The surface in play on this target, an ATP-binding protein from Aureispira, is made of several helices and a loop. The helices mix greasy isoleucines and leucines with charged lysines and glutamates, while the loop is mostly polar. A 65-residue minibinder covers this face. Every structure and outcome here comes from computation, with no experiment behind it.

Target: MNTQEITIHSSSETYDAIAGLEQFAKIYEIPAVVIQKINIAIKELLFSILGYTTLEQQSTPIELILSLSTTGRLIIELRYGGTAFNPFFPANQSLKKQSSLEDIGSLGLHLVRKCMDSYYYKQENQLNVVSLCKNRV

Starting binder: MDVSELFTDPKLGKYSLLFARAYFAWKETDNPKKILKLAVKKLRENGISDEQIKMMYDVMEKIFP

Computed backbone of the complex, before any changes:
């Protein structure tokens, strides 16, 4: 299992985390289309989590954990503190017809679902844990 | 310009996500193309070039053919 951990302290560090993902992809030769889907999914989730948990350093940082399994599956885990927050919870409400740019903000979670092969939310040791999985090819 | 900058640059990353949402609304839900046109207008108003917008479109076409 090849693993990289990235710590995100604020919204300004989101792009450093994406740069780390791009480096991970280069090291393990992950196809560009796969990484582009993962980039979209991670950005959507980070914006959702950071928008909920305030940007003012009052909680533990977000840990992004990137893993490549021996079977070639990419596993992405986001671990974050604070109040229980499942970013997937309201997703069914966002499929209504969209007529403005404000309306499409709610499509973020459907975009994550379309980009990833599977996803899961749980609480573990008082942390929120989001897990995503994508096949390498 | 390298496609990776669409995701790693703070300004491009923000607007590439807005574009992705608008493209998804058009292609994968029953929304008219005007949503994508509104997103493109917003991107241009914020200094995103037509070349950068084309790169965003090309990425999204691969994801949602």
């Amino acid at each position: 299992m090849n693993t990289q951990e990235i710590t995100i302290h604020s919204s300004s560090e989101t792009y450093d985390a994406i740069a780390g993902l791009e480096q991970f992809a280069k090291i393990y030769e992950i196809p560009a289309v796969v990484i582009q889907k993962i980039n979209i999914a991670i950005k959507e989730l980070l914006f959702s989590i950071l928008g909920y948990t305030t940007l003012e350093q009052q909680s533990t940082p977000i840990e992004l954990i990137l893993s490549l399994s021996t079977t070639g599956r990419l596993i992405i885990e986001l671990r974050y503190g604070g109040t229980a927050f499942n970013p997937f919870f309201p997703a069914n409400q966002s499929l209504k017809k969209q007529s403005s740019l404000e309306d499409i903000g709610s499509l973020g979670l459907h975009l994550v679902r379309k980009c990833m092969d599977s996803y899961y939310y749980k609480q573990e040791n008082q942390l929120n844990v989001v897990s995503l999985c994508k096949n390498r090819v | 310009m390298d496609v990776s900058e669409l995701f790693t640059d703070p300004k491009l990353g923000k607007y590439s996500l807005l574009f992705a949402r608008a493209y998804f609304a058009w292609k994968e839900t029953d929304n008219p193309k005007k949503i994508l046109k509104l997103a493109v207008k917003k991107l241009r108003e914020n200094g995103i070039s037509d070349e950068q917008i084309k790169m965003m479109y090309d990425v999204m076409e691969k994801i949602f053919p």

Each variant mutates the best binder so far, called the reference. The first is L17R + A25Q + A39L + K42Y. In the binder's second helix, L17 rests against target K43 and E44, and A25 grazes target I104 and L107. In the third, K42 leans on target L101, which A39 only brushes. The modelled interaction gets far weaker. No reliable pose emerges, so the loss cannot be traced to any one mutation.

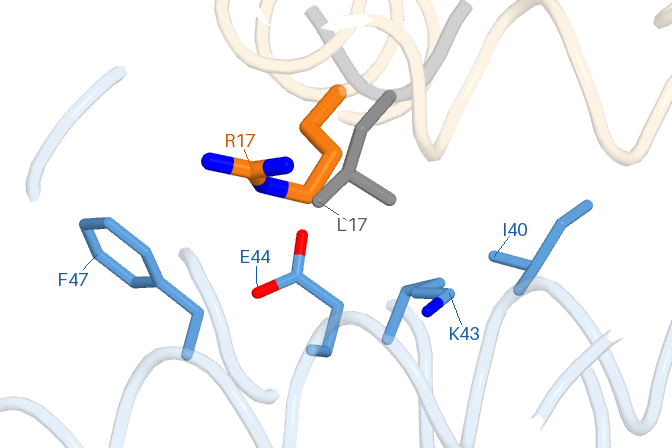
L17R beside target I40, K43, E44 and F47, with the old side chain in gray, the new one in orange and the target's residues in blue. In every panel, a dashed line is a polar contact in that particular model; only those that persist from model to model count as bonds in the text.

In F7M + A20D, the first-helix F7 starts out against target Q36 and N39, while A20 hardly reaches target L111. The prediction is essentially unchanged. Both new side chains make only glancing contacts, and binder G13 loses its backbone hydrogen bond to target K43. In this pairing, at least, the ring at position 7 seems dispensable.

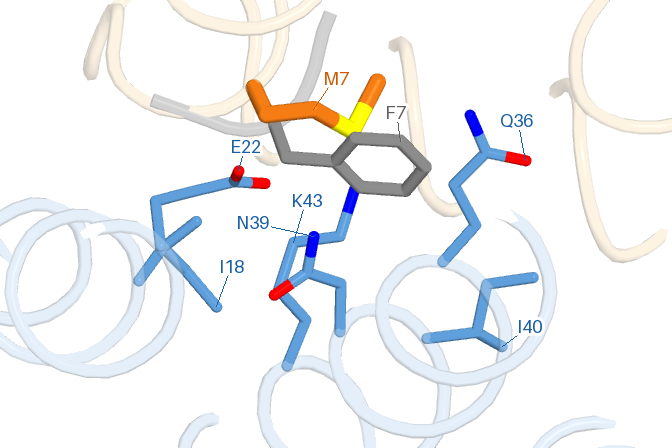
F7M among target I18, E22, Q36, N39, I40 and K43.

I63W changes a fourth-helix residue that lies against target K37. It underperforms in silico. The tryptophan spreads across target V33, Q36 and K37 and makes a backbone hydrogen bond to K37, but binder F7 moves off target Q36 and N39, and T8 leaves target A19. The large ring probably buys its contacts by disturbing the first helix.

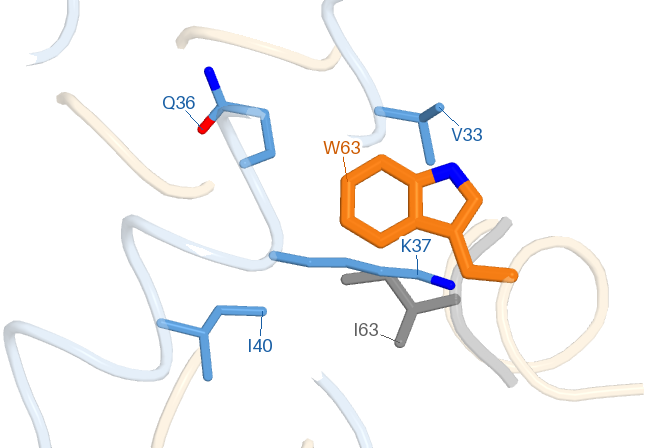
I63W next to target V33, Q36, K37 and I40.

E28D + N31E + A39M + I63Q alters a salt bridge from binder E28 to target K114, along with N31, a loop residue that touches target K97 and Q98 and hydrogen-bonds to the Q98 backbone. It also replaces A39, near target L101, and I63, on target K37. The result is a large drop in predicted binding, with no dependable pose. Disturbing both polar links at once may be responsible, though neither is tested alone.

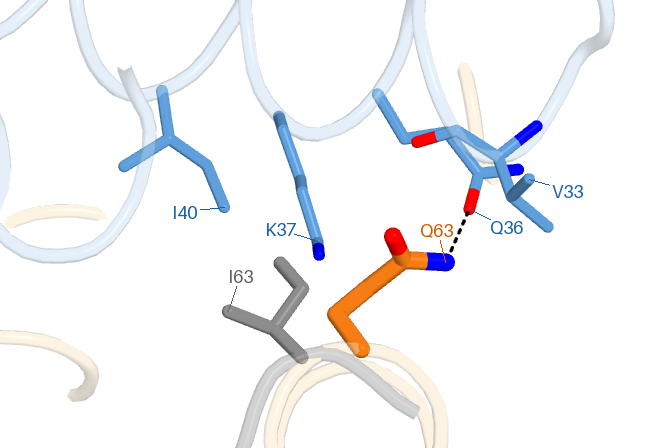
I63Q with target V33, Q36, K37 and I40.

Next comes S4M + F7Y + P32D + L38I. Binder S4 skims target E22, F7 sits on target Q36 and N39, P32 has no lasting partner, and L38 meets target L101. This variant runs level with the reference. M4 settles onto target E22 and Y7 onto I18 and N39, while I38 keeps L101 and D32 stays unengaged. The contacts shift with no apparent net benefit.

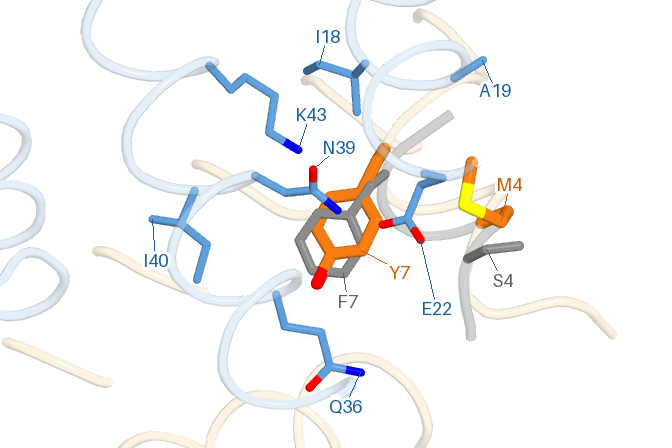
F7Y and S4M near target I18, A19, E22, Q36 and N39.

D30G + N31S changes the loop between the binder's second and third helices. D30 just reaches target K97, and N31 touches K97 and Q98, bonding to the Q98 backbone. The modelled interaction gets stronger, and both mutations enter the reference. Serine keeps that hydrogen bond with a shorter side chain. Binder F24 gains target L95, and I35 takes over target L101 from L38 and K42. Glycine allows backbone angles that other residues resist, so the pair may let the loop seat more comfortably.

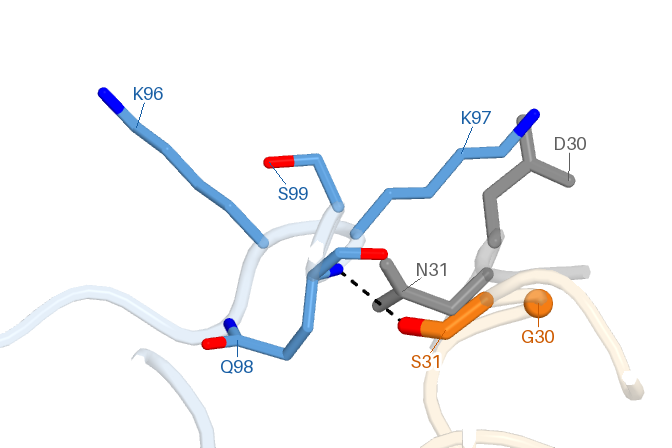
N31S and D30G facing target K96, K97, Q98 and S99.

D9N + G30E + S31N + A39L revisits that loop, where G30 grazes target K97 and S31 bonds to the target Q98 backbone. Binder D9 and A39 lightly touch target Y15 and L101, respectively. Predicted binding falls. N31 recovers its earlier contacts and L39 now presses on target L101, but E30 finds no stable partner and binder R21 loses target G105. This fits a preference for the glycine and serine pair, although the other mutations could contribute.

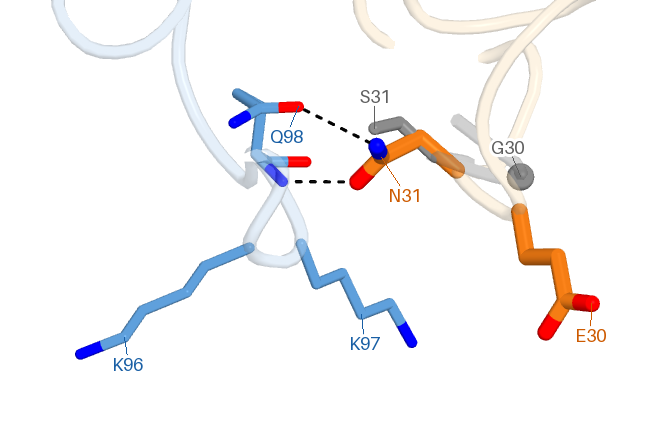
S31N and G30E opposite target K96, K97 and Q98.

T29V replaces the hydroxyl with a methyl at the end of the binder's second helix, where threonine rests on target L95. In silico, it makes little difference. Valine keeps L95 and adds target K97, while binder G13 and S16 lose hydrogen bonds to target K43. The two side chains have similar shapes, suggesting that the hydroxyl matters little here.

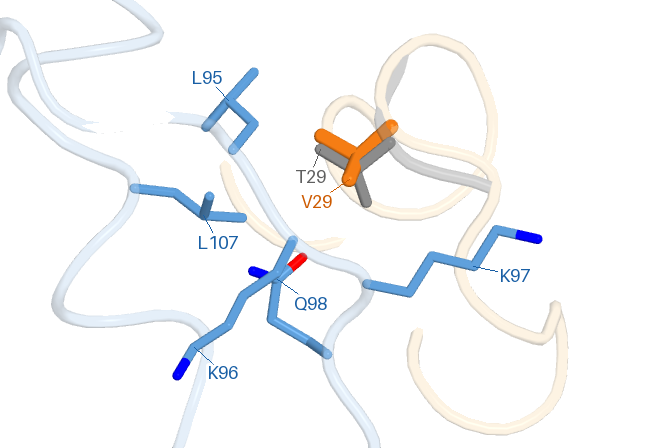
T29V with target L95, K96, K97, Q98 and L107.

T29G + G30D removes that side chain from target L95 and returns aspartate to the position near target K97. The variant underperforms badly in silico. G29 holds no steady contact, D30 only brushes target Q98, and distant binder F7 slips from target Q36 and N39 toward K43. Losing the L95 contact and moving the flexible glycine may together unsettle the whole pose.

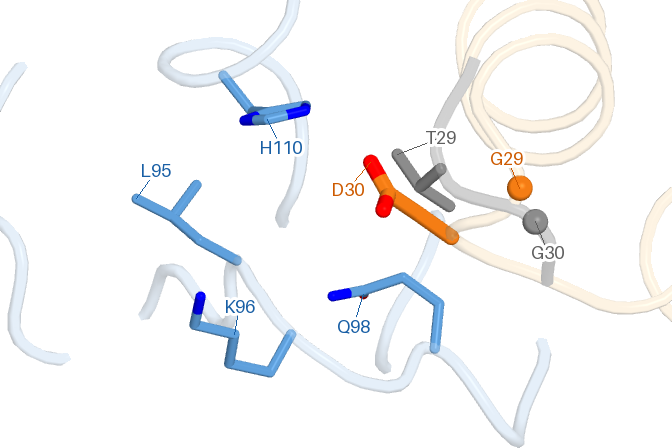
T29G and G30D near target L95, K96, Q98 and H110, with the old binder laid onto the new pose.

With T29W + P32Y, aromatic rings replace the threonine on target L95 and a proline that skims target Q98. The modelled interaction weakens sharply. There is no trustworthy pose to inspect, but crowding against the target's loop, or loss of the proline's rigidity, could explain it.

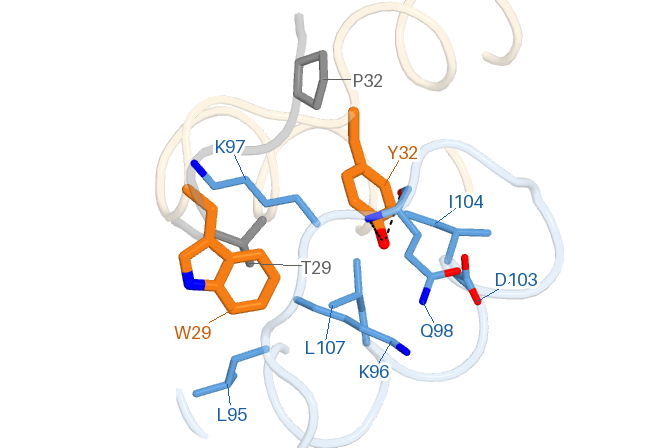
T29W and P32Y around target L95, K97, Q98, I104 and L107.

D2K + L38Q involves D2, which has no regular target partner, and L38, now only in light contact with target L101. The computed outcome stays about the same. K2 remains unengaged and Q38 still grazes L101, so both positions are probably peripheral.

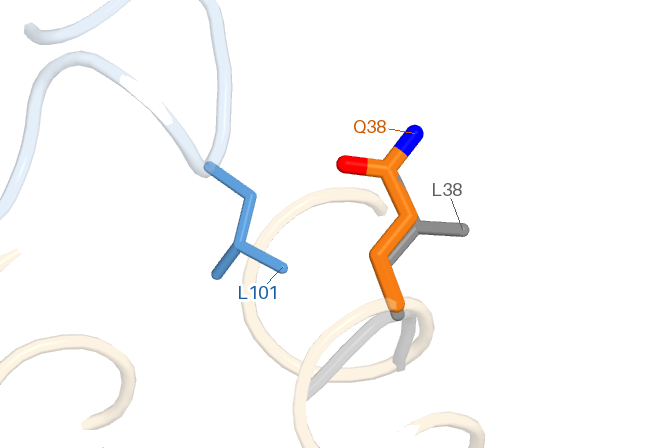
L38Q beside target L101.

L17Q puts an amide in place of the leucine lying against target K43 and E44. It outperforms in silico and becomes the reference. Glutamine keeps both contacts, adds target I40, and hydrogen-bonds to K43, E44 and the I40 backbone. Leucine could only cover these polar groups. An amide can both donate and accept hydrogen bonds, which likely suits this spot better.

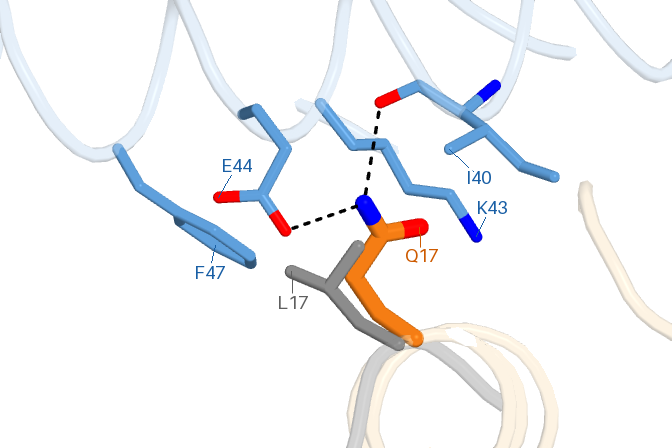
L17Q among target I40, K43, E44 and F47.

In K14E + K34R + D58N + I63V, binder K14 has a backbone hydrogen bond to target Y15, K34 brushes target S99, D58 has no steady partner, and I63 lies on target Q36 and K37. Predicted binding strengthens, and all four mutations are carried forward. E14 keeps the backbone bond, while R34 and N58 make no lasting contact. V63 rests on target K37 and I40, and neighboring F64 gains target C115, though Q17 loses its bond to target K43. A smaller residue at 63 may seat the binder's tail better, consistent with the tryptophan result, but the credit belongs to the group.

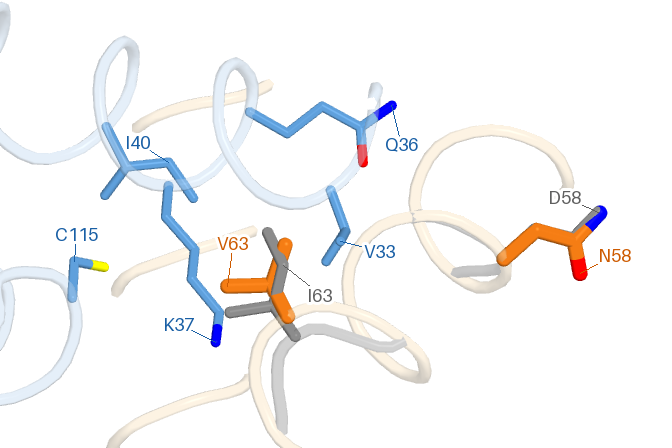
I63V and D58N near target V33, Q36, K37, I40 and C115.

S4R + E14D + Q17N + R21I changes S4, near target E22, and E14, bonded to target Y15. It also changes Q17, bonded to target I40 and E44, and R21, which forms a salt bridge with E44 and lies on target I104 and G105. The modelled interaction ends up much weaker. R4 gains a salt bridge to target E22, but D14 loses its bond, the shorter N17 scarcely reaches E44, and I21 retains only I104. Giving up both polar links to E44 is a plausible cause.

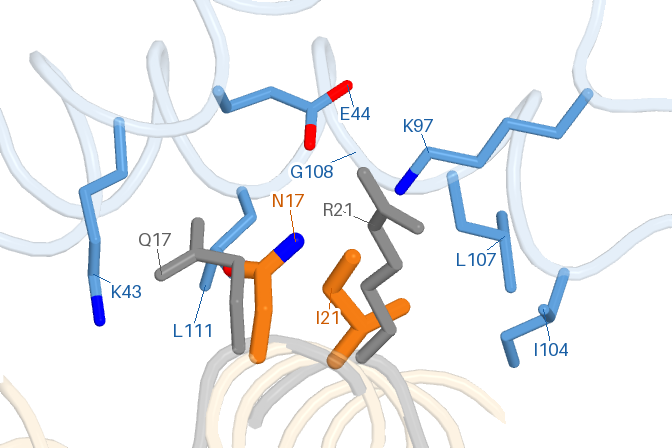
R21I and Q17N with target K43, E44, I104, L107 and L111.

F7E + F24Y changes two binder rings: F7, on target Q36 and N39, and F24, nestled among target L95, L107, H110, L111 and K114. It falls far behind the reference in silico. E7 forms a salt bridge with target K43 but leaves Q36, while Y24 loses L95 and L107. A hydroxyl may sit poorly among those leucines, or a charge may be unwelcome at position 7.

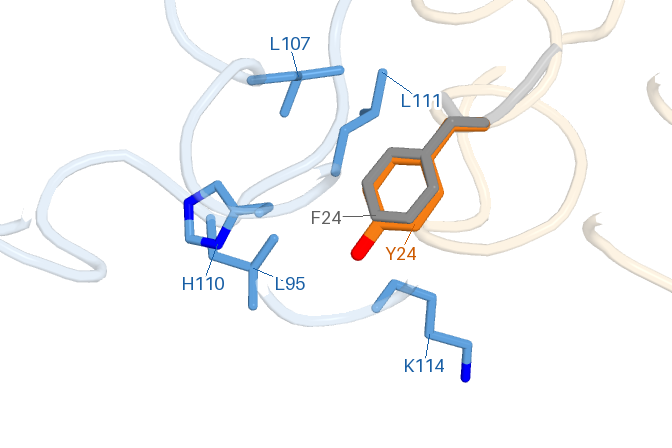
F24Y among target L95, L107, H110, L111 and K114.

F7Q + F24W + S31G + I35V replaces the same two rings, plus S31, bonded to the target Q98 backbone, and I35, which spans target Q98 through L101. Predicted binding drops steeply. W24 keeps all of phenylalanine's partners, but Q7 trades its packing for a hydrogen bond to target K43, G31 lets go of the target, and V35 loses Q98 and L101 while gaining I104. A looser grip on the target's loop may contribute, so tryptophan cannot be singled out.

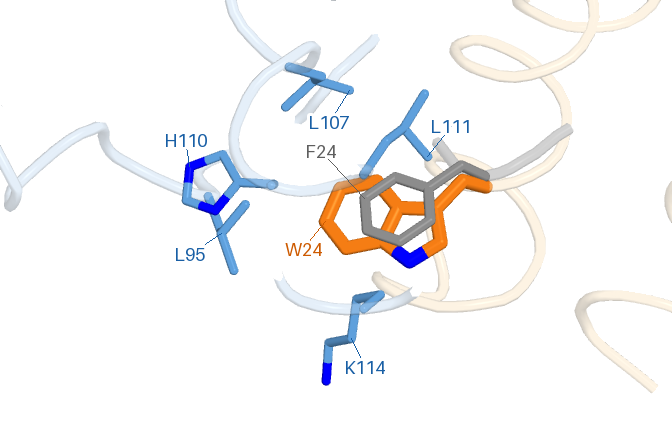
F24W with target L95, L107, H110, L111 and K114.

The best design overall carries K14E + L17Q + D30G + N31S + K34R + D58N + I63V. It far outperforms the starting binder in silico, and its interface is predicted with confidence.

Final binder: MDVSELFTDPKLGEYSQLFARAYFAWKETGSPKRILKLAVKKLRENGISDEQIKMMYNVMEKVFP

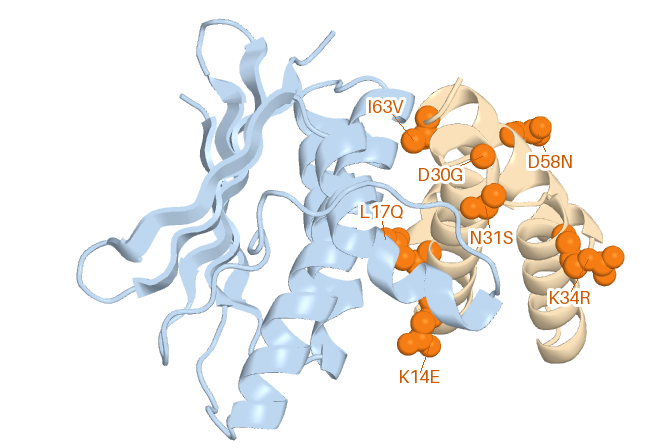
The final complex, with the target in pale blue, the binder in pale orange and side chains that differ from the start as orange spheres.

The predictions favor a binder whose second helix matches both kinds of chemistry on this target. Around target I40, K43 and E44, they favor glutamine at binder position 17, the clearest single gain. Beside it, the best design keeps R21 paired with target E44, F24 on the leucine-rich patch of target L95, L107 and L111, and E28 paired with target K114. These three are changed only in company, so their individual importance remains an inference.

Against the target's loop, the models favor threonine or valine at binder position 29, a compact G30 and S31 turn that bonds to the target Q98 backbone, and I35 reaching target L101. At the binder's ends, they accept phenylalanine, tyrosine or methionine at 7 and a modest branched side chain at 63.

The changes to avoid are tryptophan at 63 and, less certainly, glutamate or glutamine at 7, glycine or tryptophan at 29, and side chains at 17 and 21 that cannot bond to target E44. An added contact or salt bridge is no guarantee of better predicted binding, especially when established contacts are lost along the way.